# Mutating a minibinder against a Spirosoma DNA polymerase beta domain protein

The target is a region of a DNA polymerase beta domain protein from Spirosoma.

Target sequence: MTDEQFLQAVKRQVCELDPQAEVWLFGSRARGDARDDSDWDFFVLTDKPVNWTYKRQLRDHLYDVGFNTNHIISTIIQSTKDVPFLAATDLYQNVMDEGKRL

Starting binder: MNRNLTLYQVERIKDLLFEAMGAEDSDELREGLEELVEDYKNGDMDAIEEYKSDFSDEDYDLFIIYLALLAEQ

Computed backbone of the complex, before any changes:
């Protein structure tokens, strides 16, 4: 599975749970300075309220993709309504500047 | 004080607040967090310091950094 096929599989699984969710690749894989053992960092924005059930379901949807590719998937899951609380720390802007929307 | 947090540290602090507040979802967490930020801006540390028993010392320090950053926006 190529990196592009992997990214599309991740997006497909997130969208199966939540068709309106935005999925961004960020971190070293998006910057191009990753090591072979670096995590694949994904930032997920949803217009649904986020709770423990939503986070668990989303991470369960990604489990097989990570296992079958031997990739370590890490997720940050936030409501779109919480973006101002990320923007105050410049963290959101860093994802938008260096990240890849899938 | 310029302290940087990572996205993972912010998510960790929000998860801890989620549990400690007994929030049902991110909407309730956001409302509780807005109240704590307002308390911080006013120098009212009473409710904020009650979280010391729910957090490790390291997590509480990150929580205070997060409130300070939010208060400055």
């Amino acid at each position: 599975m190529t990196d592009e096929q992997f990214l599309q599989a991740v997006k497909r699984q997130v969208c199966e749970l939540d068709p309106q969710a935005e999925v961004w690749l960020f971190g070293s894989r998006a910057r191009g300075d990753a090591r072979d053992d670096s995590d694949w960092d994904f930032f997920v924005l949803t217009d649904k309220p986020v709770n423990w059930t939503y986070k668990r379901q989303l991470r369960d949807h990604l489990y097989d993709v990570g296992f079958n590719t031997n990739h370590i998937i890490s997720t940050i899951i936030q409501s779109t309504k919480d973006v101002p609380f990320l923007a105050a720390t410049d963290l959101y802007q860093n994802v938008m500047d260096e990240g890849k929307r899938l | 004080m310029n302290r940087n947090l990572t996205l993972y540290q912010v998510e960790r602090i929000k998860d801890l607040l989620f549990e400690a507040m007994g929030a049902e979802d991110s909407d309730e967490l956001r409302e509780g967090l807005e109240e704590l930020v307002e308390d911080y801006k006013n120098g009212d540390m009473d409710a904020i310091e009650e979280y010391k028993s729910d957090f490790s010392d390291e997590d509480y320090d990150l929580f205070i950094i997060y409130l300070a950053l939010l208060a400055e926006q």

Every structure and outcome here is computed rather than measured, with each effect judged by comparing predicted interfaces.

## Round 1: E24K, Y66F and L69I

If we make E24K, Y66F and L69I, binding is likely to be far poorer. The binder's Tyr66 and Leu69, in helix 4, start out against target Thr89, while its loop residue Glu24 grazes target Asn51. The variant cannot be placed reliably, so we can't tell which mutation matters. The starting design remains our template, the best so far, on which we build.

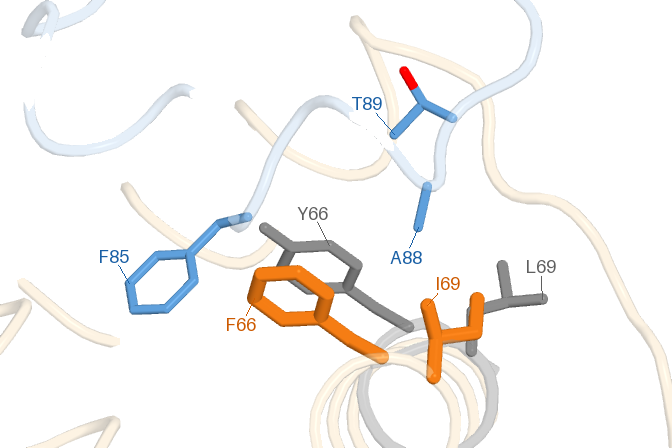
L69I and Y66F near target Phe85, Ala88 and Thr89, with old side chains gray, new ones orange and target residues blue. Only one of the repeated predictions is pictured each time, with dashes for its possible hydrogen bonds; the text counts only contacts that most of the models share.

## Round 2: L7I and D15L

Next to the template, the L7I and D15L variant is predicted to bind far worse. In binder helix 1, Leu7 nestles among target Phe26, Phe43, Ile76, Leu86 and Leu91, and Asp15 touches target Trp52 and forms a salt bridge with Lys55. No convincing complex emerges afterward. Isoleucine's branching may fit poorly, the lost charge may matter, or both.

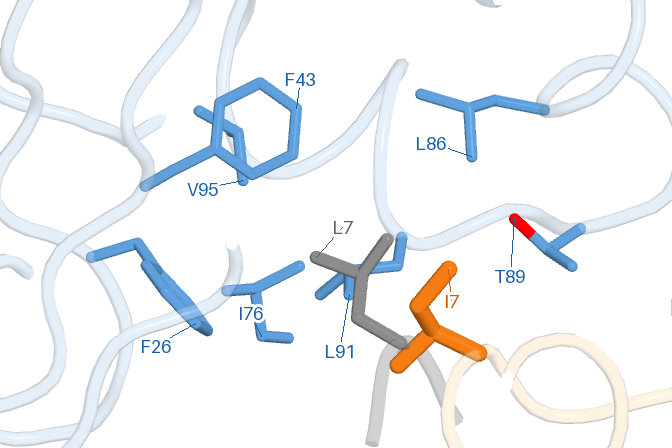
L7I among target residues including Phe26, Ile76, Leu86 and Leu91.

## Round 3: L5V, Y8F and R30N

I'd call L5V, Y8F and R30N a heavy loser for predicted binding. Binder Leu5 only brushes target Leu91, but Tyr8 in helix 1 hydrogen-bonds to target Asp41, and Arg30 in helix 2 pairs with target Asp82. Removing both the hydroxyl and the positive charge may be why the variant finds no dependable position.

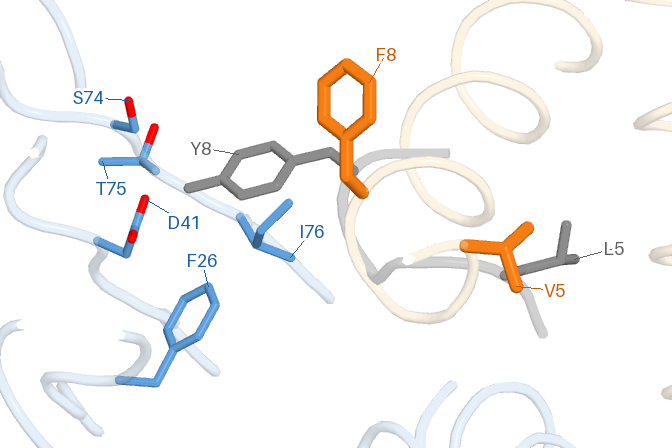
Y8F and L5V laid onto the template's pose, with target Phe26, Asp41, Ser74 and Ile76.

## Round 4: E11F, F18L and D27F

Now, when it comes to E11F, F18L and D27F, modelled binding gets much worse. Binder Glu11 forms salt bridges with target Lys55 and Arg59 and a hydrogen bond to the backbone of Ile77. Binder Phe18 lies against target Asn51 and Trp52, and binder Asp27 pairs with target Lys81. The variant's placement is uncertain, perhaps because two oily rings replace groups with polar partners.

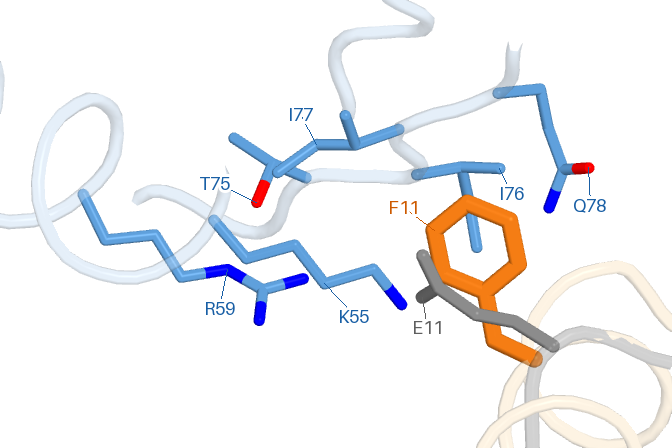
E11F laid onto the template's pose, near target Lys55, Arg59 and Ile77.

## Round 5: R30Q, L33I and L70Q

Against the target, R30Q, L33I and L70Q are expected to make for a worse binder. The binder's Arg30, Leu33 and Leu70 all gather around target Phe85. After mutation, the binder sits differently and none of these positions holds a lasting contact. I infer that enclosing this ring helps orient the binder.

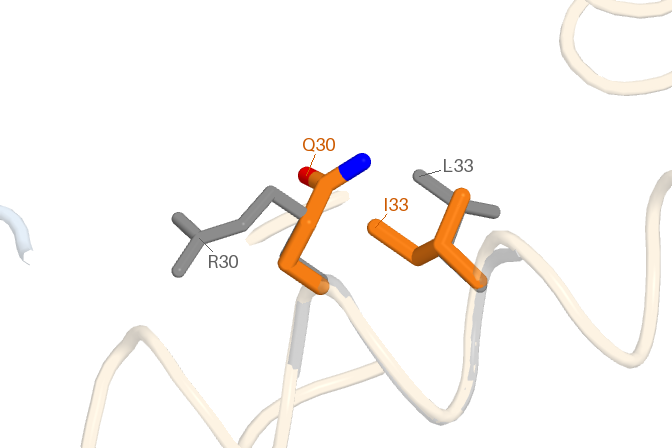
R30Q and L33I with the old binder laid onto the new pose, where no target residue is close enough to draw.

## Round 6: K14Q and E34I

Under K14Q and E34I, the interface is predicted to become stronger. In binder helix 1, Gln14 keeps lysine's hydrogen bond to target Gln78 but gives up the salt bridge to target Asp82. In helix 2, Ile34 meets target Phe85 as glutamate did, and a hydrophobic side chain plausibly suits that ring better. We can't divide the credit, and both mutations enter the template.

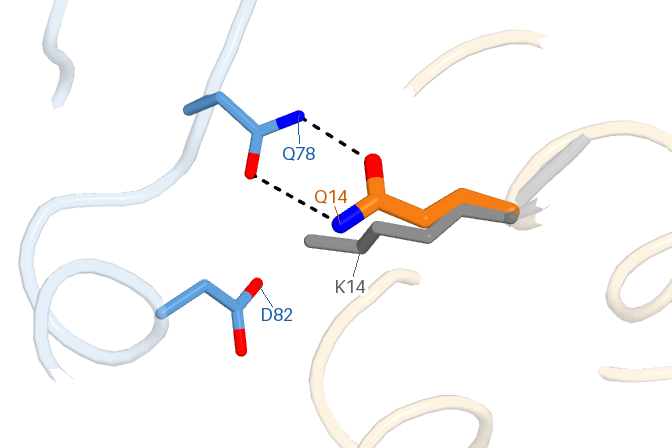
K14Q beside target Gln78 and Asp82.

## Round 7: L5F, L7K and D27M

If we make L5F, L7K and D27M, binding is likely to be much poorer. Binder position 5 gains bulk at the rim, position 27 loses the charge that paired with target Lys81, and Leu7 becomes charged amid hydrophobic target residues. No trustworthy complex results. I suspect the cost of burying lysine, though it isn't tested alone.

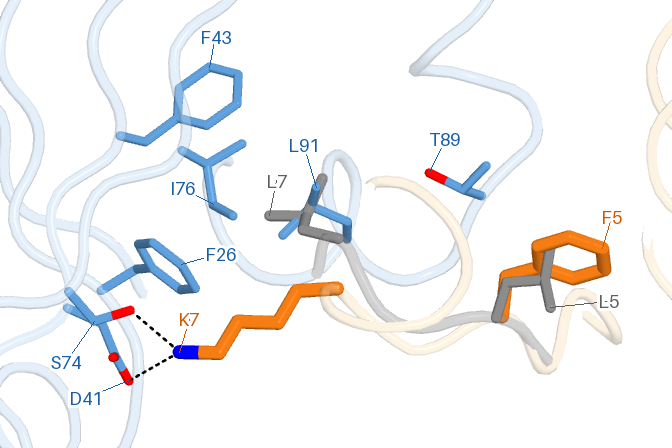
L7K and L5F with target residues including Phe26, Ile76 and Leu91.

## Round 8: Y8R and Y66W

Next to the template, the Y8R and Y66W variant is computed to bind worse. Binder Arg8 hydrogen-bonds to target Ser74 and still touches Ile76, but loses tyrosine's contacts with target Phe26 and Asp41. Nearby, binder Leu7 lets go of target Phe26, and binder Val10 of target Leu91. Either ring at position 66 just skims target Phe85, so the contacts point toward position 8.

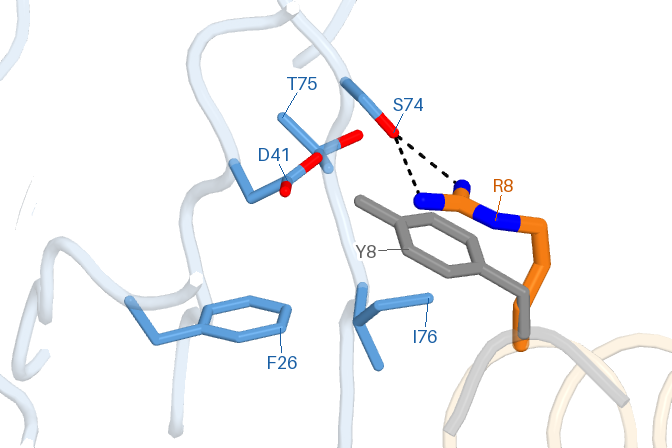
Y8R near target Phe26, Asp41, Ser74 and Ile76.

## Round 9: Y8I, V10R and D15Y

I'd call Y8I, V10R and D15Y a big loser for predicted binding. In the template, these helix 1 positions supply the hydrogen bond to target Asp41, a hydrophobic contact with Leu91 and the salt bridge to Lys55. Each replacement seems ill suited to its job, and the variant has no reliable docking position.

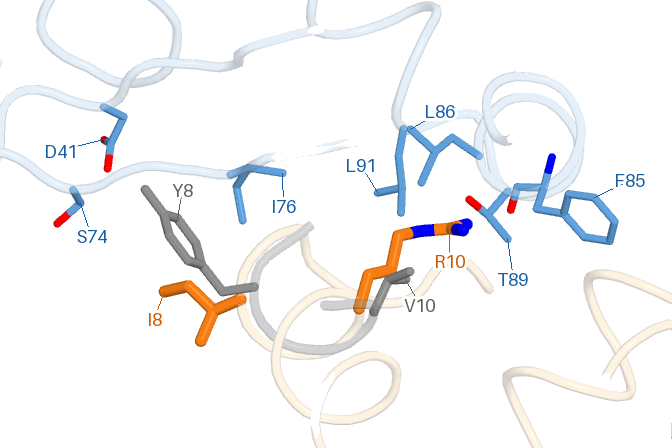
Y8I and V10R laid onto the template's pose, near target Asp41, Ile76, Leu86 and Leu91.

## Round 10: L5I and Y8R

Now, with L5I and Y8R, modelled binding gets far worse. Binder position 5 still only grazes target Leu91. Arg8 hydrogen-bonds to target Ser74 and the Thr75 backbone, yet again misses Phe26 and Asp41, suggesting that new hydrogen bonds don't replace tyrosine's fit. Binder Arg30 also loses its close approach to the like-charged target Lys81. The contacts don't explain why this drop exceeds round 8's.

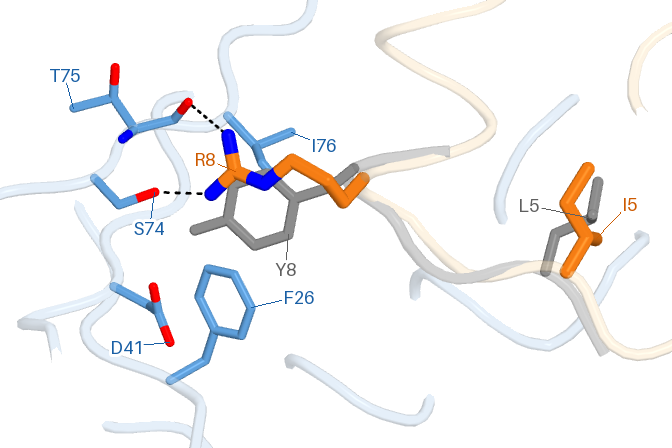
Y8R and L5I with target Phe26, Asp41, Ser74, Thr75 and Ile76.

## Round 11: E11Q, F18L and E19D

Against the target, E11Q, F18L and E19D are expected to make for a better binder. Binder Gln11 gives up glutamate's salt bridges, keeps its contacts with target Ile76 and Ile77, and adds a hydrogen bond to the Thr75 backbone. An amide both donates and accepts hydrogen bonds, which may suit this strand.

Binder Leu18 leaves target Asn51 but stays against Trp52. Binder Asp19 now rests on that tryptophan and hydrogen-bonds to it, where glutamate hardly made contact, and binder Val10 gains target Leu86. No mutation is isolated, and all three join the template.

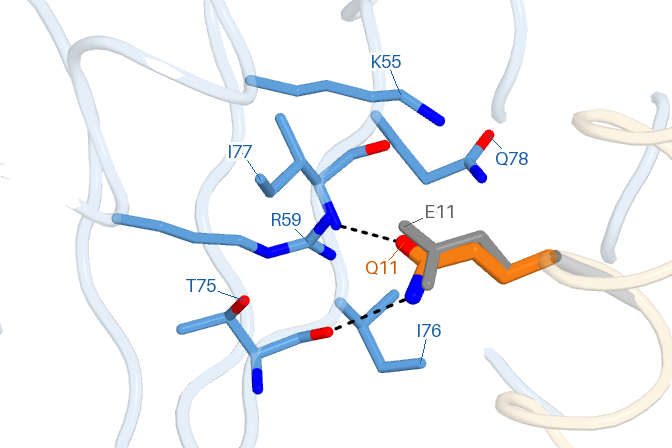
E11Q near target Lys55, Arg59, Thr75 and Ile77.

## Round 12: Q11D, D15L and S26W

Under Q11D, D15L and S26W, the interface is predicted to become far weaker. Binder Ser26, at the start of helix 2, hydrogen-bonds to the backbone of target Val50, a close approach that tryptophan may obstruct. Binder Asp11 lacks glutamine's reach and donor group, and Leu15 cannot pair with target Lys55. With no credible complex to inspect, all three remain suspects.

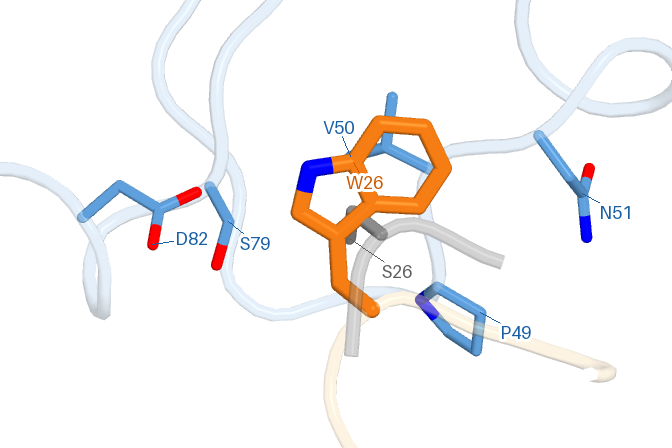
S26W near target Pro49, Val50 and Asn51.

## Round 13: E24K and D27N

If we make E24K and D27N, binding is likely to be comparable. Binder position 24 brushes target Asn51 with either charge. Binder Asp27 by now leans on target Pro49, while Asn27 only grazes Pro49 and Lys81. These positions seem tolerant, which casts suspicion on round 1's helix 4 mutations. We keep the template.

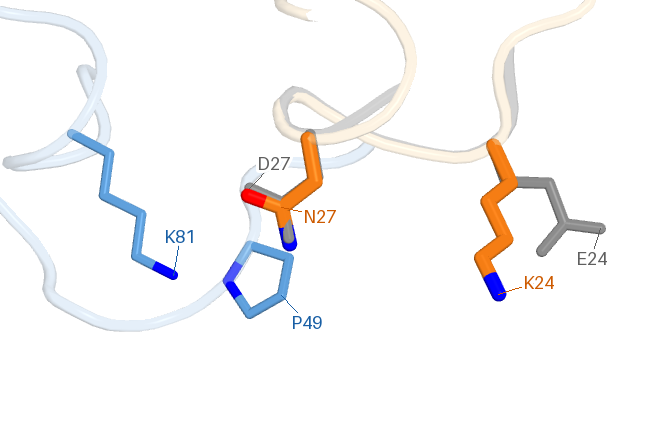
D27N and E24K with target Pro49 and Lys81.

## Round 14: T6L and Q14S

Next to the template, the T6L and Q14S variant is computed to bind much worse. Binder position 6 remains at the fringe of target Leu91, but Ser14 loses the hydrogen bond to target Gln78, probably for lack of reach. Binder Leu7 and Val10 also leave target Leu86, and Gln11 loses its bond to target Thr75, suggesting that helix 1 shifts.

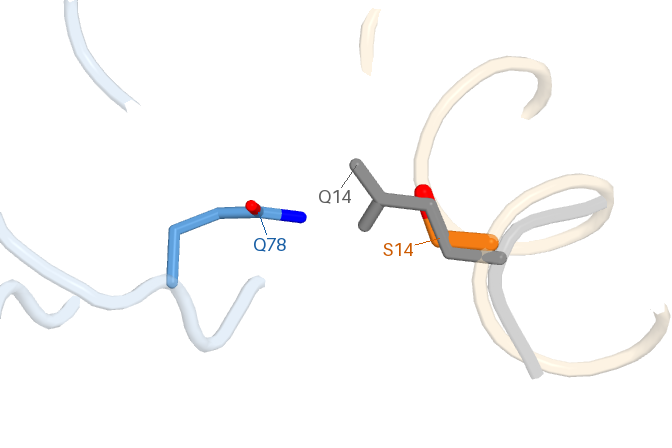
Q14S beside target Gln78.

## Round 15: L7M and D25V

I'd call L7M and D25V a loser for predicted binding, by a wide margin. Binder Leu7 occupies the target's hydrophobic patch, and the binder's loop residue Asp25 rests against target Pro49. The variant can't be positioned with confidence. Methionine is hydrophobic too, so shape may matter, although the loop mutation could equally be responsible.

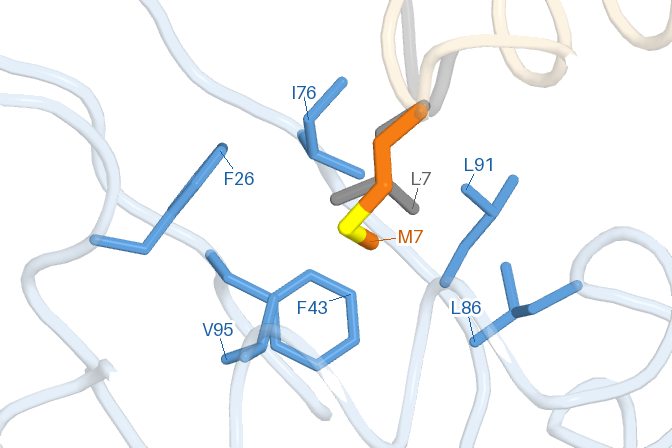
L7M among target residues including Phe26, Ile76, Leu86 and Leu91.

## Round 16: N4Q, L7E and L69F

Now, when it comes to N4Q, L7E and L69F, modelled binding gets far worse. Binder position 4 still has no lasting contact, and position 69 still meets target Thr89. Glu7 loses target Leu86 but stays against Phe26, Ile76 and Leu91, probably a costly setting for a charge. The binder also loses Val10's contact with target Leu86, Asp27's with target Pro49, and Tyr66's hydrogen bond to the backbone of target Phe85.

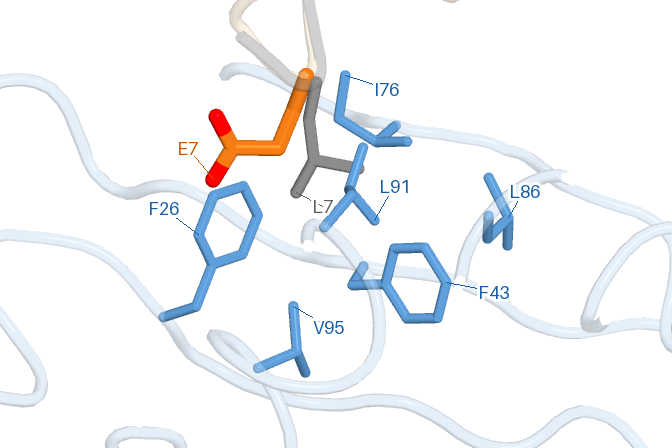
L7E among target residues including Phe26, Ile76, Leu86 and Leu91.

## The design with E11Q, K14Q, F18L, E19D and E34I

Our best design combines rounds 6 and 11. It is predicted to bind far better than the start, with a confidently modelled interface.

Final binder: MNRNLTLYQVQRIQDLLLDAMGAEDSDELREGLIELVEDYKNGDMDAIEEYKSDFSDEDYDLFIIYLALLAEQ

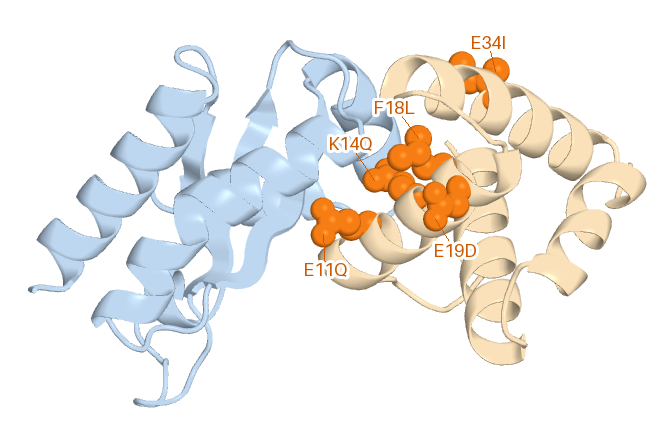
The whole final complex, with the target pale blue, the binder pale orange and the mutated side chains as orange spheres.

So what does this target want? In binder helix 1, the predictions favor leucine at 7 for the target's hydrophobic patch, a small hydrophobic neighbor at 10, and tyrosine at 8 to reach target Asp41. They favor glutamines at 11 and 14 along the target strand from Thr75 to Gln78, and the binder's Asp15, Leu18 and Asp19 around target Trp52, with Asp15 also pairing with target Lys55.

Elsewhere, they favor binder Ser26 against the backbone of target Val50, and binder Arg30, Leu33, Ile34, Tyr66 and Leu70 around target Phe85.

They argue against charging or reshaping binder position 7, replacing Tyr8, shortening 11 or 14, enlarging 26, or disturbing the cluster around target Phe85. Salt bridges aren't always worth keeping, since both improvements give some up. Because every round combines mutations, each of these preferences remains an inference.